# Side chains at a nanobody interface with a DUF2116 zinc-ribbon protein

The surface our nanobody covers is made of β-strands and their adjoining loops, and it presents an aromatic ring among acidic and basic side chains. It belongs to the target, a DUF2116 family Zn-ribbon domain-containing protein from Crocinitomicaceae, of which this sequence may be a single domain. All the structures and outcomes below are predictions from a structural model, plausible but untested by experiment.

Target sequence: MKAVICENCKEEFKGRSNKKFCSSSCKNQFHNQRNKEKNALFTALNRQLQRNYSVLNQTFDIYRSSPVKLEILEKQGFSTDYHTHNFNAPDGSRYVMIYDLGYKHAFDNQVQIVQMEVELN

Starting nanobody: EVQLVESGGGLVQTGDSLRLSCAASGSTFGIDDMAWFRQAPGKQRELVARVKPSGSGDYADFAKVRFTISRDTAKQTVYLQMSSLRPEDTAVYYCAVIKDGKDYWGQGTQVTVSS

A model of the two together, with the target as the first chain:
């Protein structure tokens, strides 16, 4: 039996050298706090991605692939800082994708929206 | 950080041909569409033609028959071949490119078609 430091409460306790926590309560608190922090980050990013998707979807329903001023999207909460991936089309166009919707930049601060099939492998 | 240099403009007569060139230099990786616009005195700037990285081109209605856009991807140069020029084609012709979500514009080259 060795003196060991609990990773949650930071108090010394007697245990085997591979024990990380002094009690089930400290183990649960430690993991709950880490899960809470991780979940808060994921939630914030996913909310912005979902807003971006909703804005693209609503705009696409009206304009299809006709050019639209980026400012119009941004006024609805769209942010160019958040996307899922990039797609290089066979014609050399570069799209910024948010799931199955995406956009490319056009002249005069416009964007053209496209919808593509998403392949999950 | 992309510089565009236009050339090939000048004074010509009705029925003549001209070829405009625009070379992109500097940070040219990732250039998307390239295009020619024109602006006549007292008029709004208008698209003449644009070309995708693949070489596929789109034209304004007035340009479809008489003008041809092309690009050389290795040189990052865009061309506008203008045929059967008319006085109505008199304008400043601007080269433009899309890179990293931003427009880059040349200084313009004057084309003047006399009757």
């Amino acid at each position: 039996m060795k003196a060991v430091i609990c990773e949650n409460c930071k108090e010394e306790f007697k245990g085997r050298s591979n024990k990380k926590f002094c009690s089930s309560s400290c183990k649960n608190q430690f993991h709950n706090q880490r899960n809470k922090e991780k979940n808060a980050l994921f939630t914030a990013l996913n909310r912005q991605l979902q807003r971006n998707y909703s804005v693209l979807n609503q705009t696409f329903d009206i304009y299809r692939s006709s050019p639209v001023k980026l400012e119009i999207l941004e006024k609805q909460g769209f942010s160019t800082d958040y996307h899922t991936h990039n797609f290089n089309a066979p014609d050399g166009s570069r799209y910024v994708m948010i799931y199955d919707l995406g956009y490319k930049h056009a002249f005069d601060n416009q964007v053209q929206i496209v919808q593509m099939e998403v392949e999950l492998n | 950080e992309v510089q565009l240099v236009e050339s090939g403009g000048g004074l010509v007569q009705t029925g003549d041909s001209l070829r405009l060139s625009c070379a992109a230099s500097g940070s040219t990786f990732g250039i998307d569409d390239m295009a020619w616009f024109r602006q006549a005195p007292g008029k709004q700037r208008e698209l003449v033609a644009r070309v995708k990285p693949s070489g596929s081109g789109d034209y304004a209605d007035f340009a479809k028959v008489r003008f041809t856009i092309s690009r050389d991807t290795a040189k990052q140069t865009v061309y506008l071949q203008m045929s059967s020029l008319r006085p109505e084609d008199t304008a400043v012709y601007y080269c433009a490119v899309i890179k990293d979500g931003k427009d880059y514009w040349g200084q313009g080259t004057q084309v003047t078609v006399s009757s």

Numbering runs sequentially along each chain and follows no antibody scheme.

At the start, the target's Phe107 lies against the binder's Asp33, Ala35, Phe37, Ala96, Ile98 and Asp103. The binder's Asp32 and Asp33 form salt bridges with target Lys104, and its Arg45 forms one with target Asp108. In CDR2, Lys52, Pro53 and Ser54 meet the target's Asp91 and Gly92.

Every substitution is in the binder. Each mutant is made from, and compared with, the baseline, meaning the best design so far.

## Asparagine in place of Ser54, arginine in place of Ile98, glutamine in place of Asp103

With these three substitutions together, the nanobody is predicted to bind far worse. In the baseline, Ser54 hydrogen-bonds to target Asp91, Ile98 rests on target Ala106 and Phe107, and Asp103 touches that ring and hydrogen-bonds to the backbone of target Asp108. The mutant cannot be placed reliably on the target. Arginine may bring an unwelcome charge to a nonpolar contact, but we cannot single out one change.

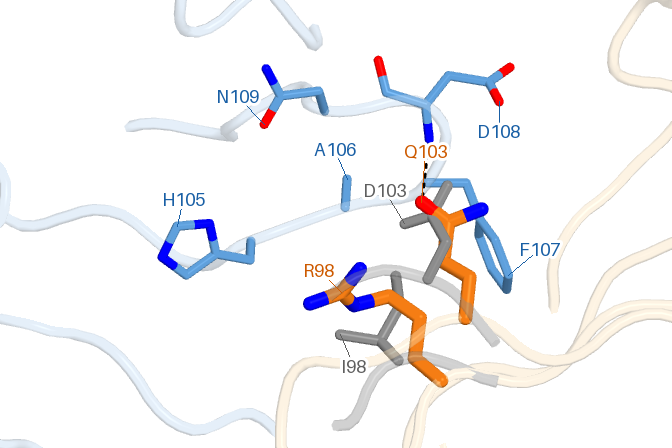
Glutamine in place of Asp103 and arginine in place of Ile98 near target Ala106, Phe107 and Asp108, with old side chains gray, new ones orange and target residues blue. Here and below, any dashes link polar atoms that lie close in one sampled model; the text counts only contacts that most of the models share.

## Proline in place of Ile98

Proline at this CDR3 position is expected to make a far weaker binder. Isoleucine covers target Ala106 and Phe107, whereas the mutant has no dependable binding arrangement. Proline is shorter, lacks a backbone NH and restricts the chain, so it plausibly spoils both the contact and the local shape.

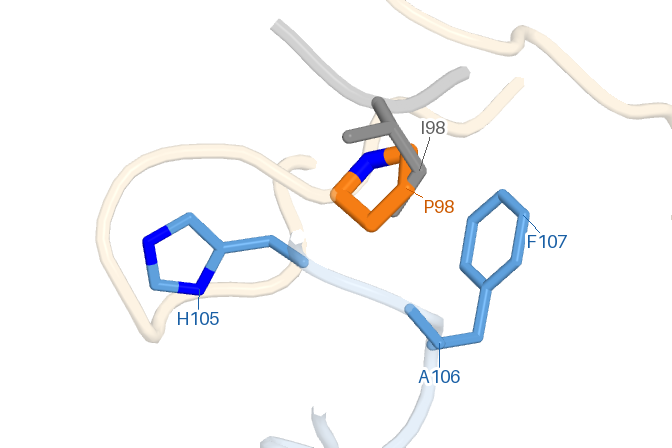
Proline in place of Ile98, beside target His105, Ala106 and Phe107.

## Arginine in place of Gly101

The mutant with arginine here in CDR3 is predicted to bind far worse. Gly101 only grazes target His105, and after the substitution the model finds no convincing complex. Glycine permits backbone angles that other residues resist, which may matter more than its small contact.

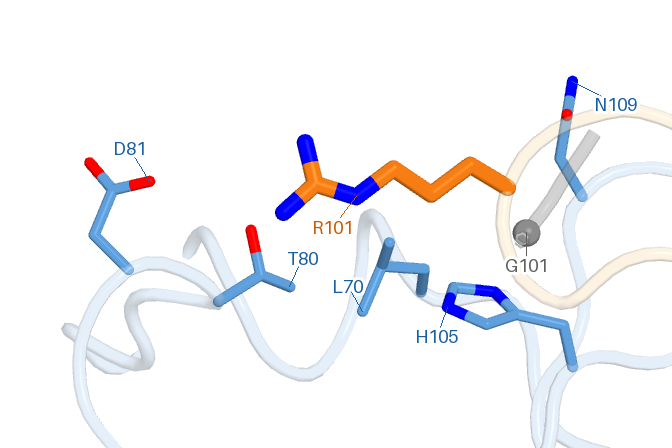
Arginine in place of Gly101, overlaid on the baseline pose, with target Asp81, His105 and Asn109 among the residues drawn.

## Glutamate in place of Lys52

Reversing this CDR2 charge leaves predicted binding about the same. Lysine's salt bridge with target Asp91 gives way to two negative charges close together. The binder also loses its Arg45 salt bridge to target Asp108 and its Ser54 backbone bond to target Asp91. The contacts do not explain this tolerance, though the lysine bridge appears dispensable. The starting design remains the baseline.

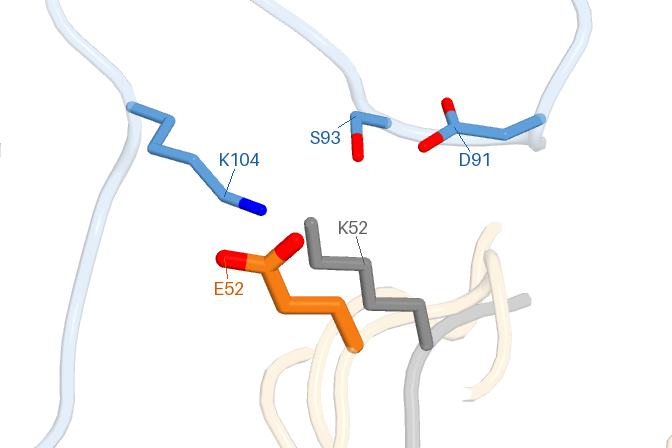
Glutamate in place of Lys52, near target Asp91, Ser93 and Lys104.

## Asparagine in place of Gly30, phenylalanine in place of Lys52, methionine in place of Ile98

These three substitutions together are expected to give a stronger binder. In CDR1, where glycine only brushed target Arg94, Asn30 makes a backbone hydrogen bond to it. Phe52 still leans on target Asp91, without a salt bridge. Met98 keeps the contacts with target Ala106 and Phe107 and adds His105, as a longer, flexible nonpolar chain can.

Elsewhere, the binder's Asp32 switches its salt bridge from target Lys104 to Arg94. Binder Arg50 gains a hydrogen bond to target Gln112 but approaches the like charge of Lys104. The credit cannot be divided among the substitutions, and all three enter the new baseline.

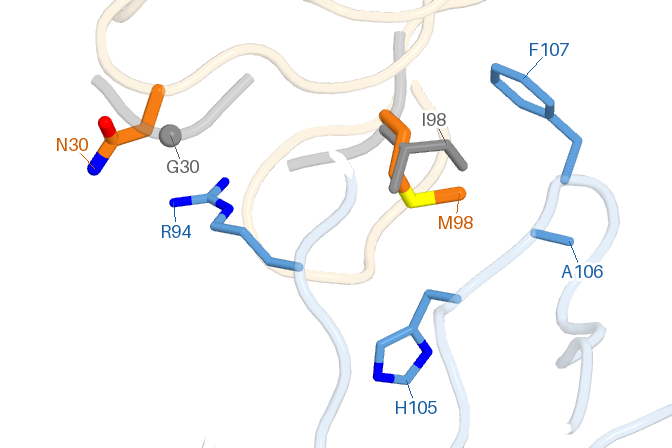
Methionine in place of Ile98 and asparagine in place of Gly30, with target Arg94, His105, Ala106 and Phe107.

## Glycine in place of Ser54

Removing this CDR2 side chain makes little difference to predicted binding. Serine's packing and extra hydrogen bond with target Asp91 disappear, as does the bridge from binder Asp32 to target Arg94. The backbone-to-backbone bond with Asp91 survives, suggesting that the side chain contributes little. We keep serine.

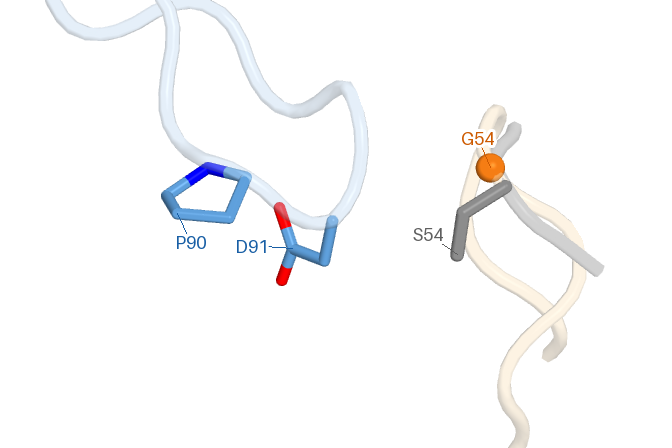
Glycine in place of Ser54, next to target Pro90 and Asp91.

## Leucine in place of Met34

Leucine at this CDR1 position is expected to yield a weaker binder. Methionine has only a glancing contact with target Phe107, and leucine has no lasting target contact. Binder Arg50 moves away from target Lys104, which should if anything help. Position 34 usually faces a nanobody's core, so branched leucine may disturb its neighbours Asp33 and Ala35, which both meet the ring.

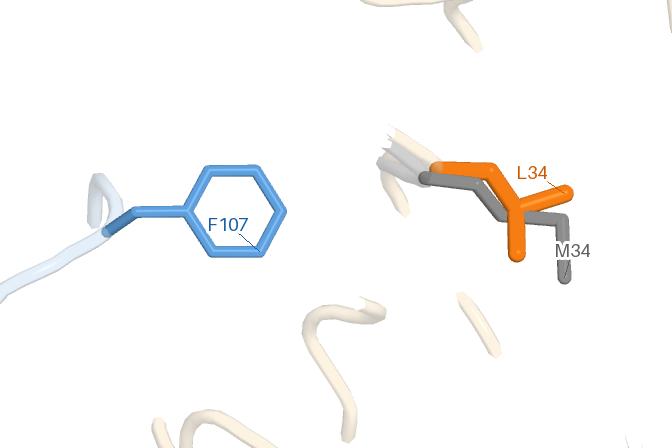
Leucine in place of Met34, with target Phe107.

## Tryptophan in place of Phe52

With tryptophan here, the nanobody is predicted to bind worse. The larger ring keeps the contact with target Asp91 and adds a hydrogen bond to target Ser93, while binder Arg50 leaves the like charge of target Lys104. These favorable-looking changes do not account for the result. Since lysine, glutamate and phenylalanine are all accommodated, the indole may simply be too bulky.

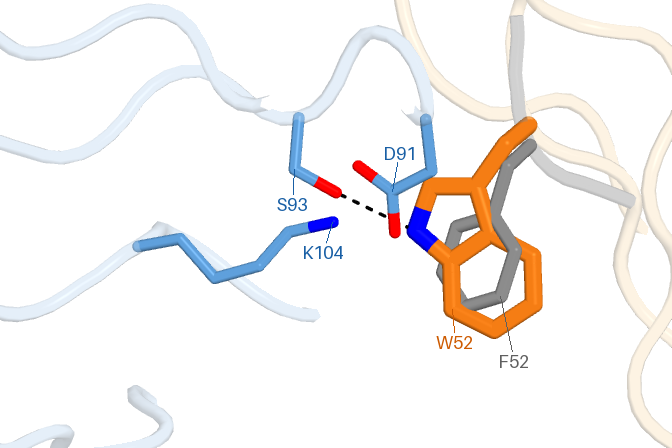
Tryptophan in place of Phe52, near target Asp91, Ser93 and Lys104.

## Asparagine in place of Ser54

Asparagine alone is expected to bind about as well as the baseline. It loses serine's extra hydrogen bond but still touches target Asp91 and keeps the bond between the backbones. As with glycine, the main chain seems to do the work. This hints that the first mutant suffered from its CDR3 substitutions, although its background differs. Serine stays.

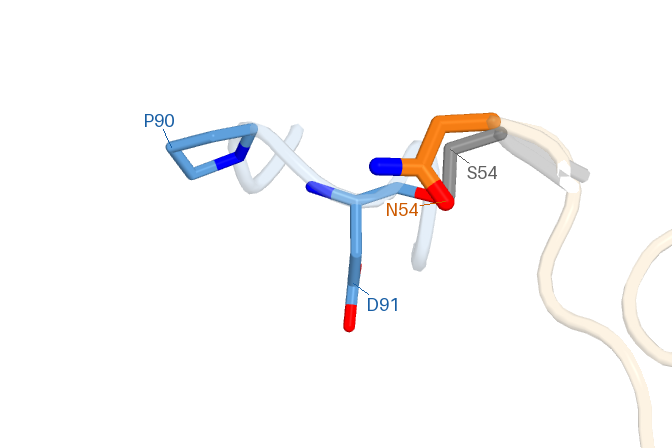
Asparagine in place of Ser54, next to target Pro90 and Asp91.

## Proline in place of Ala35

A far weaker binder is expected from proline at this position. Alanine's methyl group sits against target Phe107, and the mutant has no trustworthy placement. Proline probably distorts the strand that presents both Asp33 and Ala35 to the ring.

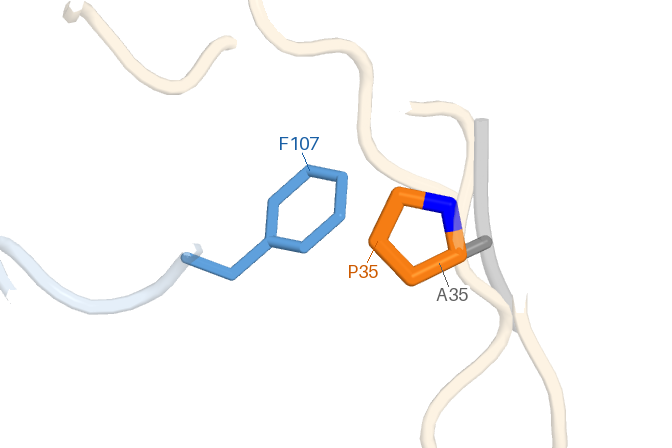
Proline in place of Ala35, superimposed on the baseline pose, with target Phe107.

## Asparagine in place of Asp103

Exchanging this CDR3 acid for its amide gives a mutant predicted to bind worse. Asparagine still touches target Phe107 and removes the repulsion with target Asp108, but the hydrogen bond to that residue's backbone goes too. Binder Asn30 gains a hydrogen bond to target Arg94, Asp32 returns from Arg94 to Lys104, Arg50 leaves Lys104, and Phe52 loses target Asp91. With so much rearranged, the cause is unclear, but removing the charge is evidently not enough.

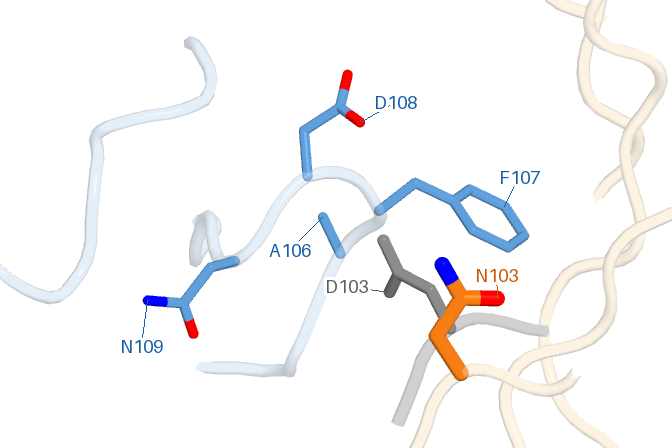
Asparagine in place of Asp103, near target Ala106, Phe107, Asp108 and Asn109.

## Methionine in place of Val97

Methionine at this CDR3 position is predicted to bind far worse. Valine makes only marginal contact with target Phe107, yet the mutant yields no reliable complex. Its neighbours Ala96 and Met98 both meet the ring, so a long, unbranched side chain between them may unsettle their support.

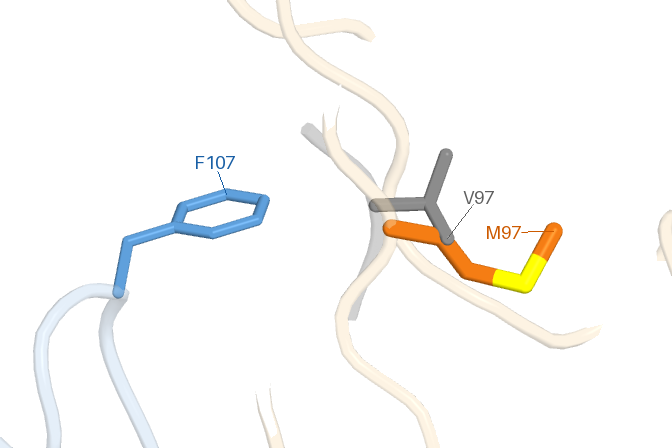
Methionine in place of Val97, with target Phe107.

## Isoleucine in place of Val97

Isoleucine leaves the expected binding essentially unchanged. Like valine, it just skims target Phe107. Both branch at the β-carbon and favor an extended backbone, which could explain why isoleucine is tolerated and methionine is not. The baseline retains valine.

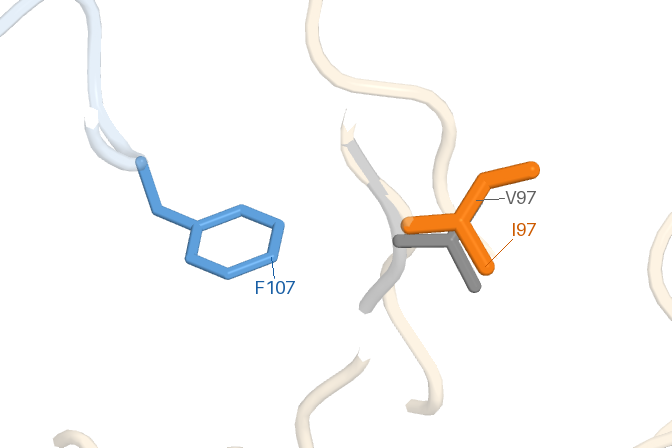
Isoleucine in place of Val97, with target Phe107.

## Aspartate in place of Asn30

With aspartate here, the nanobody is predicted to bind much as before. The backbone hydrogen bond to target Arg94 persists, and the new negative charge forms no salt bridge. A main-chain contact can be indifferent to such an exchange. Asparagine is kept.

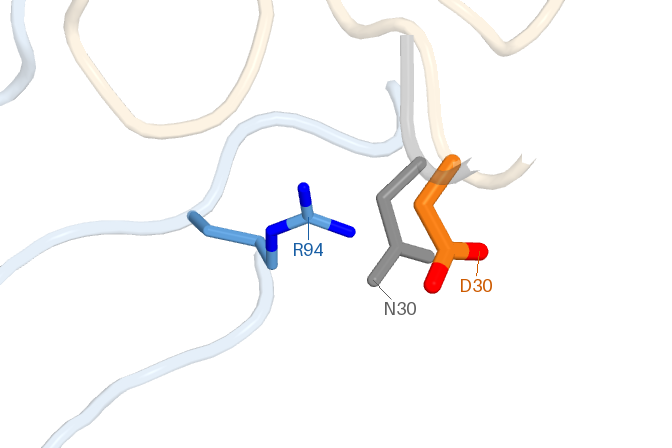
Aspartate in place of Asn30, beside target Arg94.

## Isoleucine in place of Pro53

This CDR2 mutant is expected to be a weaker binder. Proline fits closely against target Gly92, whereas isoleucine makes only faint contacts with target Asp91, Gly92 and Arg94. A compact ring that also stiffens the loop probably suits this patch of exposed backbone better.

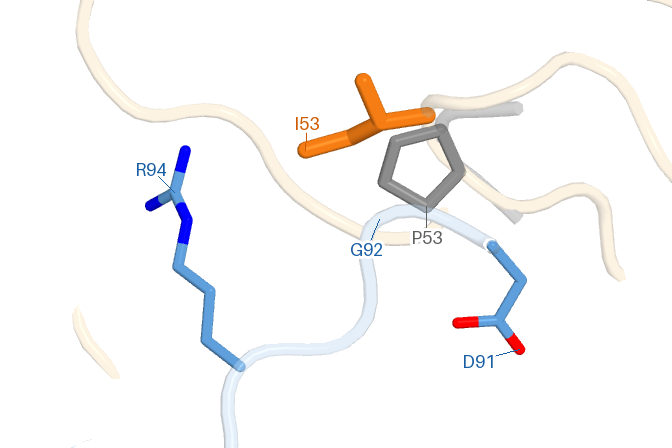
Isoleucine in place of Pro53, near target Asp91, Gly92 and Arg94.

## Tryptophan in place of Asp32

Tryptophan at this CDR1 position is predicted to bind worse. Aspartate's salt bridge with target Arg94 is replaced by a ring lying against the arginine. With target Lys104 also within reach, this basic patch seems to prefer an opposite charge to aromatic bulk.

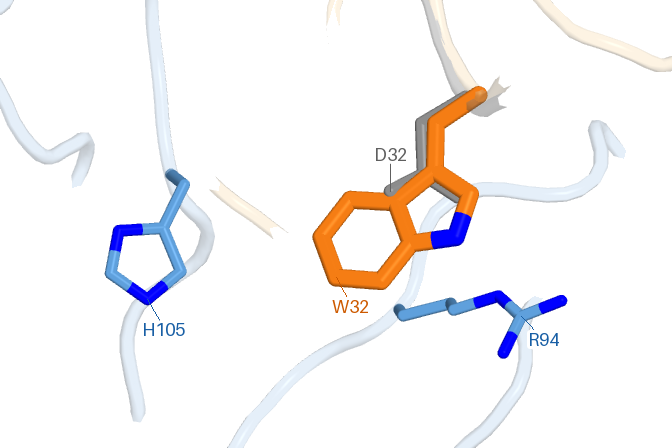
Tryptophan in place of Asp32, with target Arg94 and His105.

## Leucine in place of Gly101

The leucine mutant is expected to be a weaker binder. It makes firmer contact with target His105 than glycine does, so added contact is no guarantee of gain. Taken with arginine, it suggests that CDR3 needs glycine's small size or backbone freedom here.

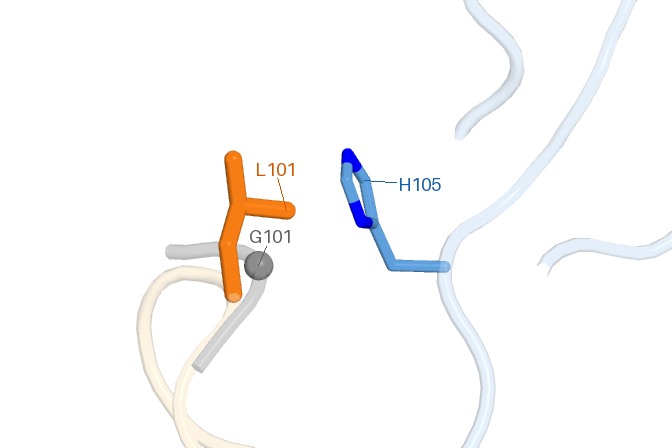
Leucine in place of Gly101, beside target His105.

## Proline in place of Asp103

With proline here, the nanobody is predicted to bind better. Proline keeps the contact with target Phe107 and sheds both the repulsion with target Asp108 and the hydrogen bond to its backbone. Asparagine does the same with the opposite outcome, so the gain more likely comes from proline's nonpolar ring or its restraint on CDR3.

The binder also shifts on the target. Its Asp32 leaves target Arg94, settles against Ser93 and Lys104, and forms a salt bridge with the lysine. Binder Arg45 loses its bridge to target Asp108, and Arg50 moves clear of Lys104. This mutant becomes the baseline.

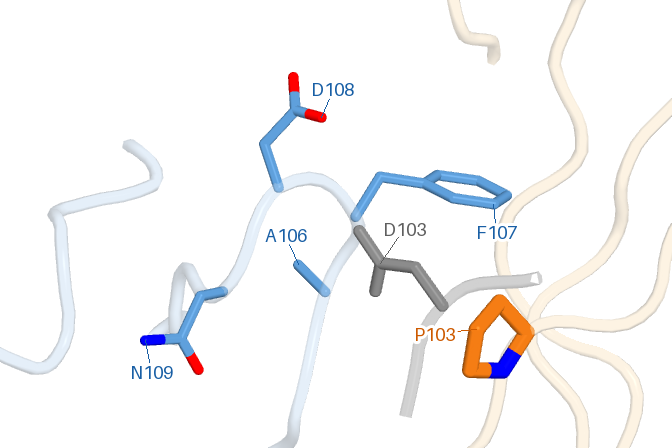
Proline in place of Asp103, near target Ala106, Phe107, Asp108 and Asn109.

## The resulting design

The best design overall carries Asn30, Phe52, Met98 and Pro103. It is predicted to bind far better than the starting nanobody, with moderate confidence in the modelled interface.

Final nanobody: EVQLVESGGGLVQTGDSLRLSCAASGSTFNIDDMAWFRQAPGKQRELVARVFPSGSGDYADFAKVRFTISRDTAKQTVYLQMSSLRPEDTAVYYCAVMKDGKPYWGQGTQVTVSS

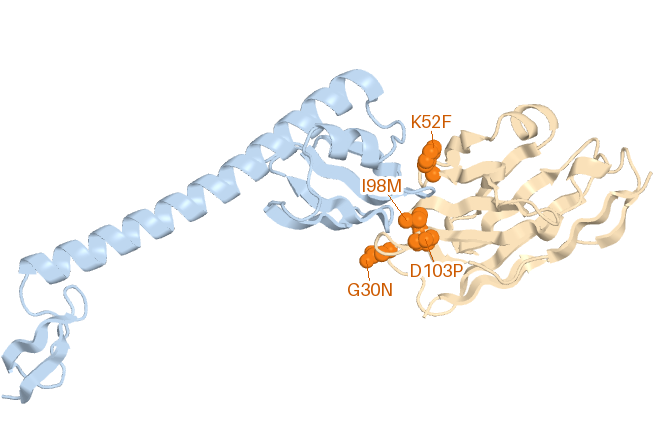
The whole final complex, with the target pale blue, the binder pale orange and side chains that differ from the start as orange spheres.

## What this target wants from a binder

The predictions favor a largely nonpolar cradle for target Phe107, formed by the binder's Ala35, Phe37, Ala96, Met98 and Pro103, with Asp33 alongside. Methionine also reaches target His105 and Ala106. Beside the cradle, they favor acidic side chains at binder positions 32 and 33, paired with target Lys104.

In CDR2, the modelled interface ends with compact Pro53 against target Asp91, Phe52 against target Pro67 and Gln112, and Arg50 touching Pro67 and hydrogen-bonding to target Gln110. Binder positions 30 and 54 tolerate the small alternatives tried.

Residues with little direct contact matter too: the predictions favor methionine at binder position 34, a β-branched residue at 97 and glycine at 101. They argue against proline at 35 or 98, tryptophan at 32 or 52, isoleucine at 53 and asparagine at 103.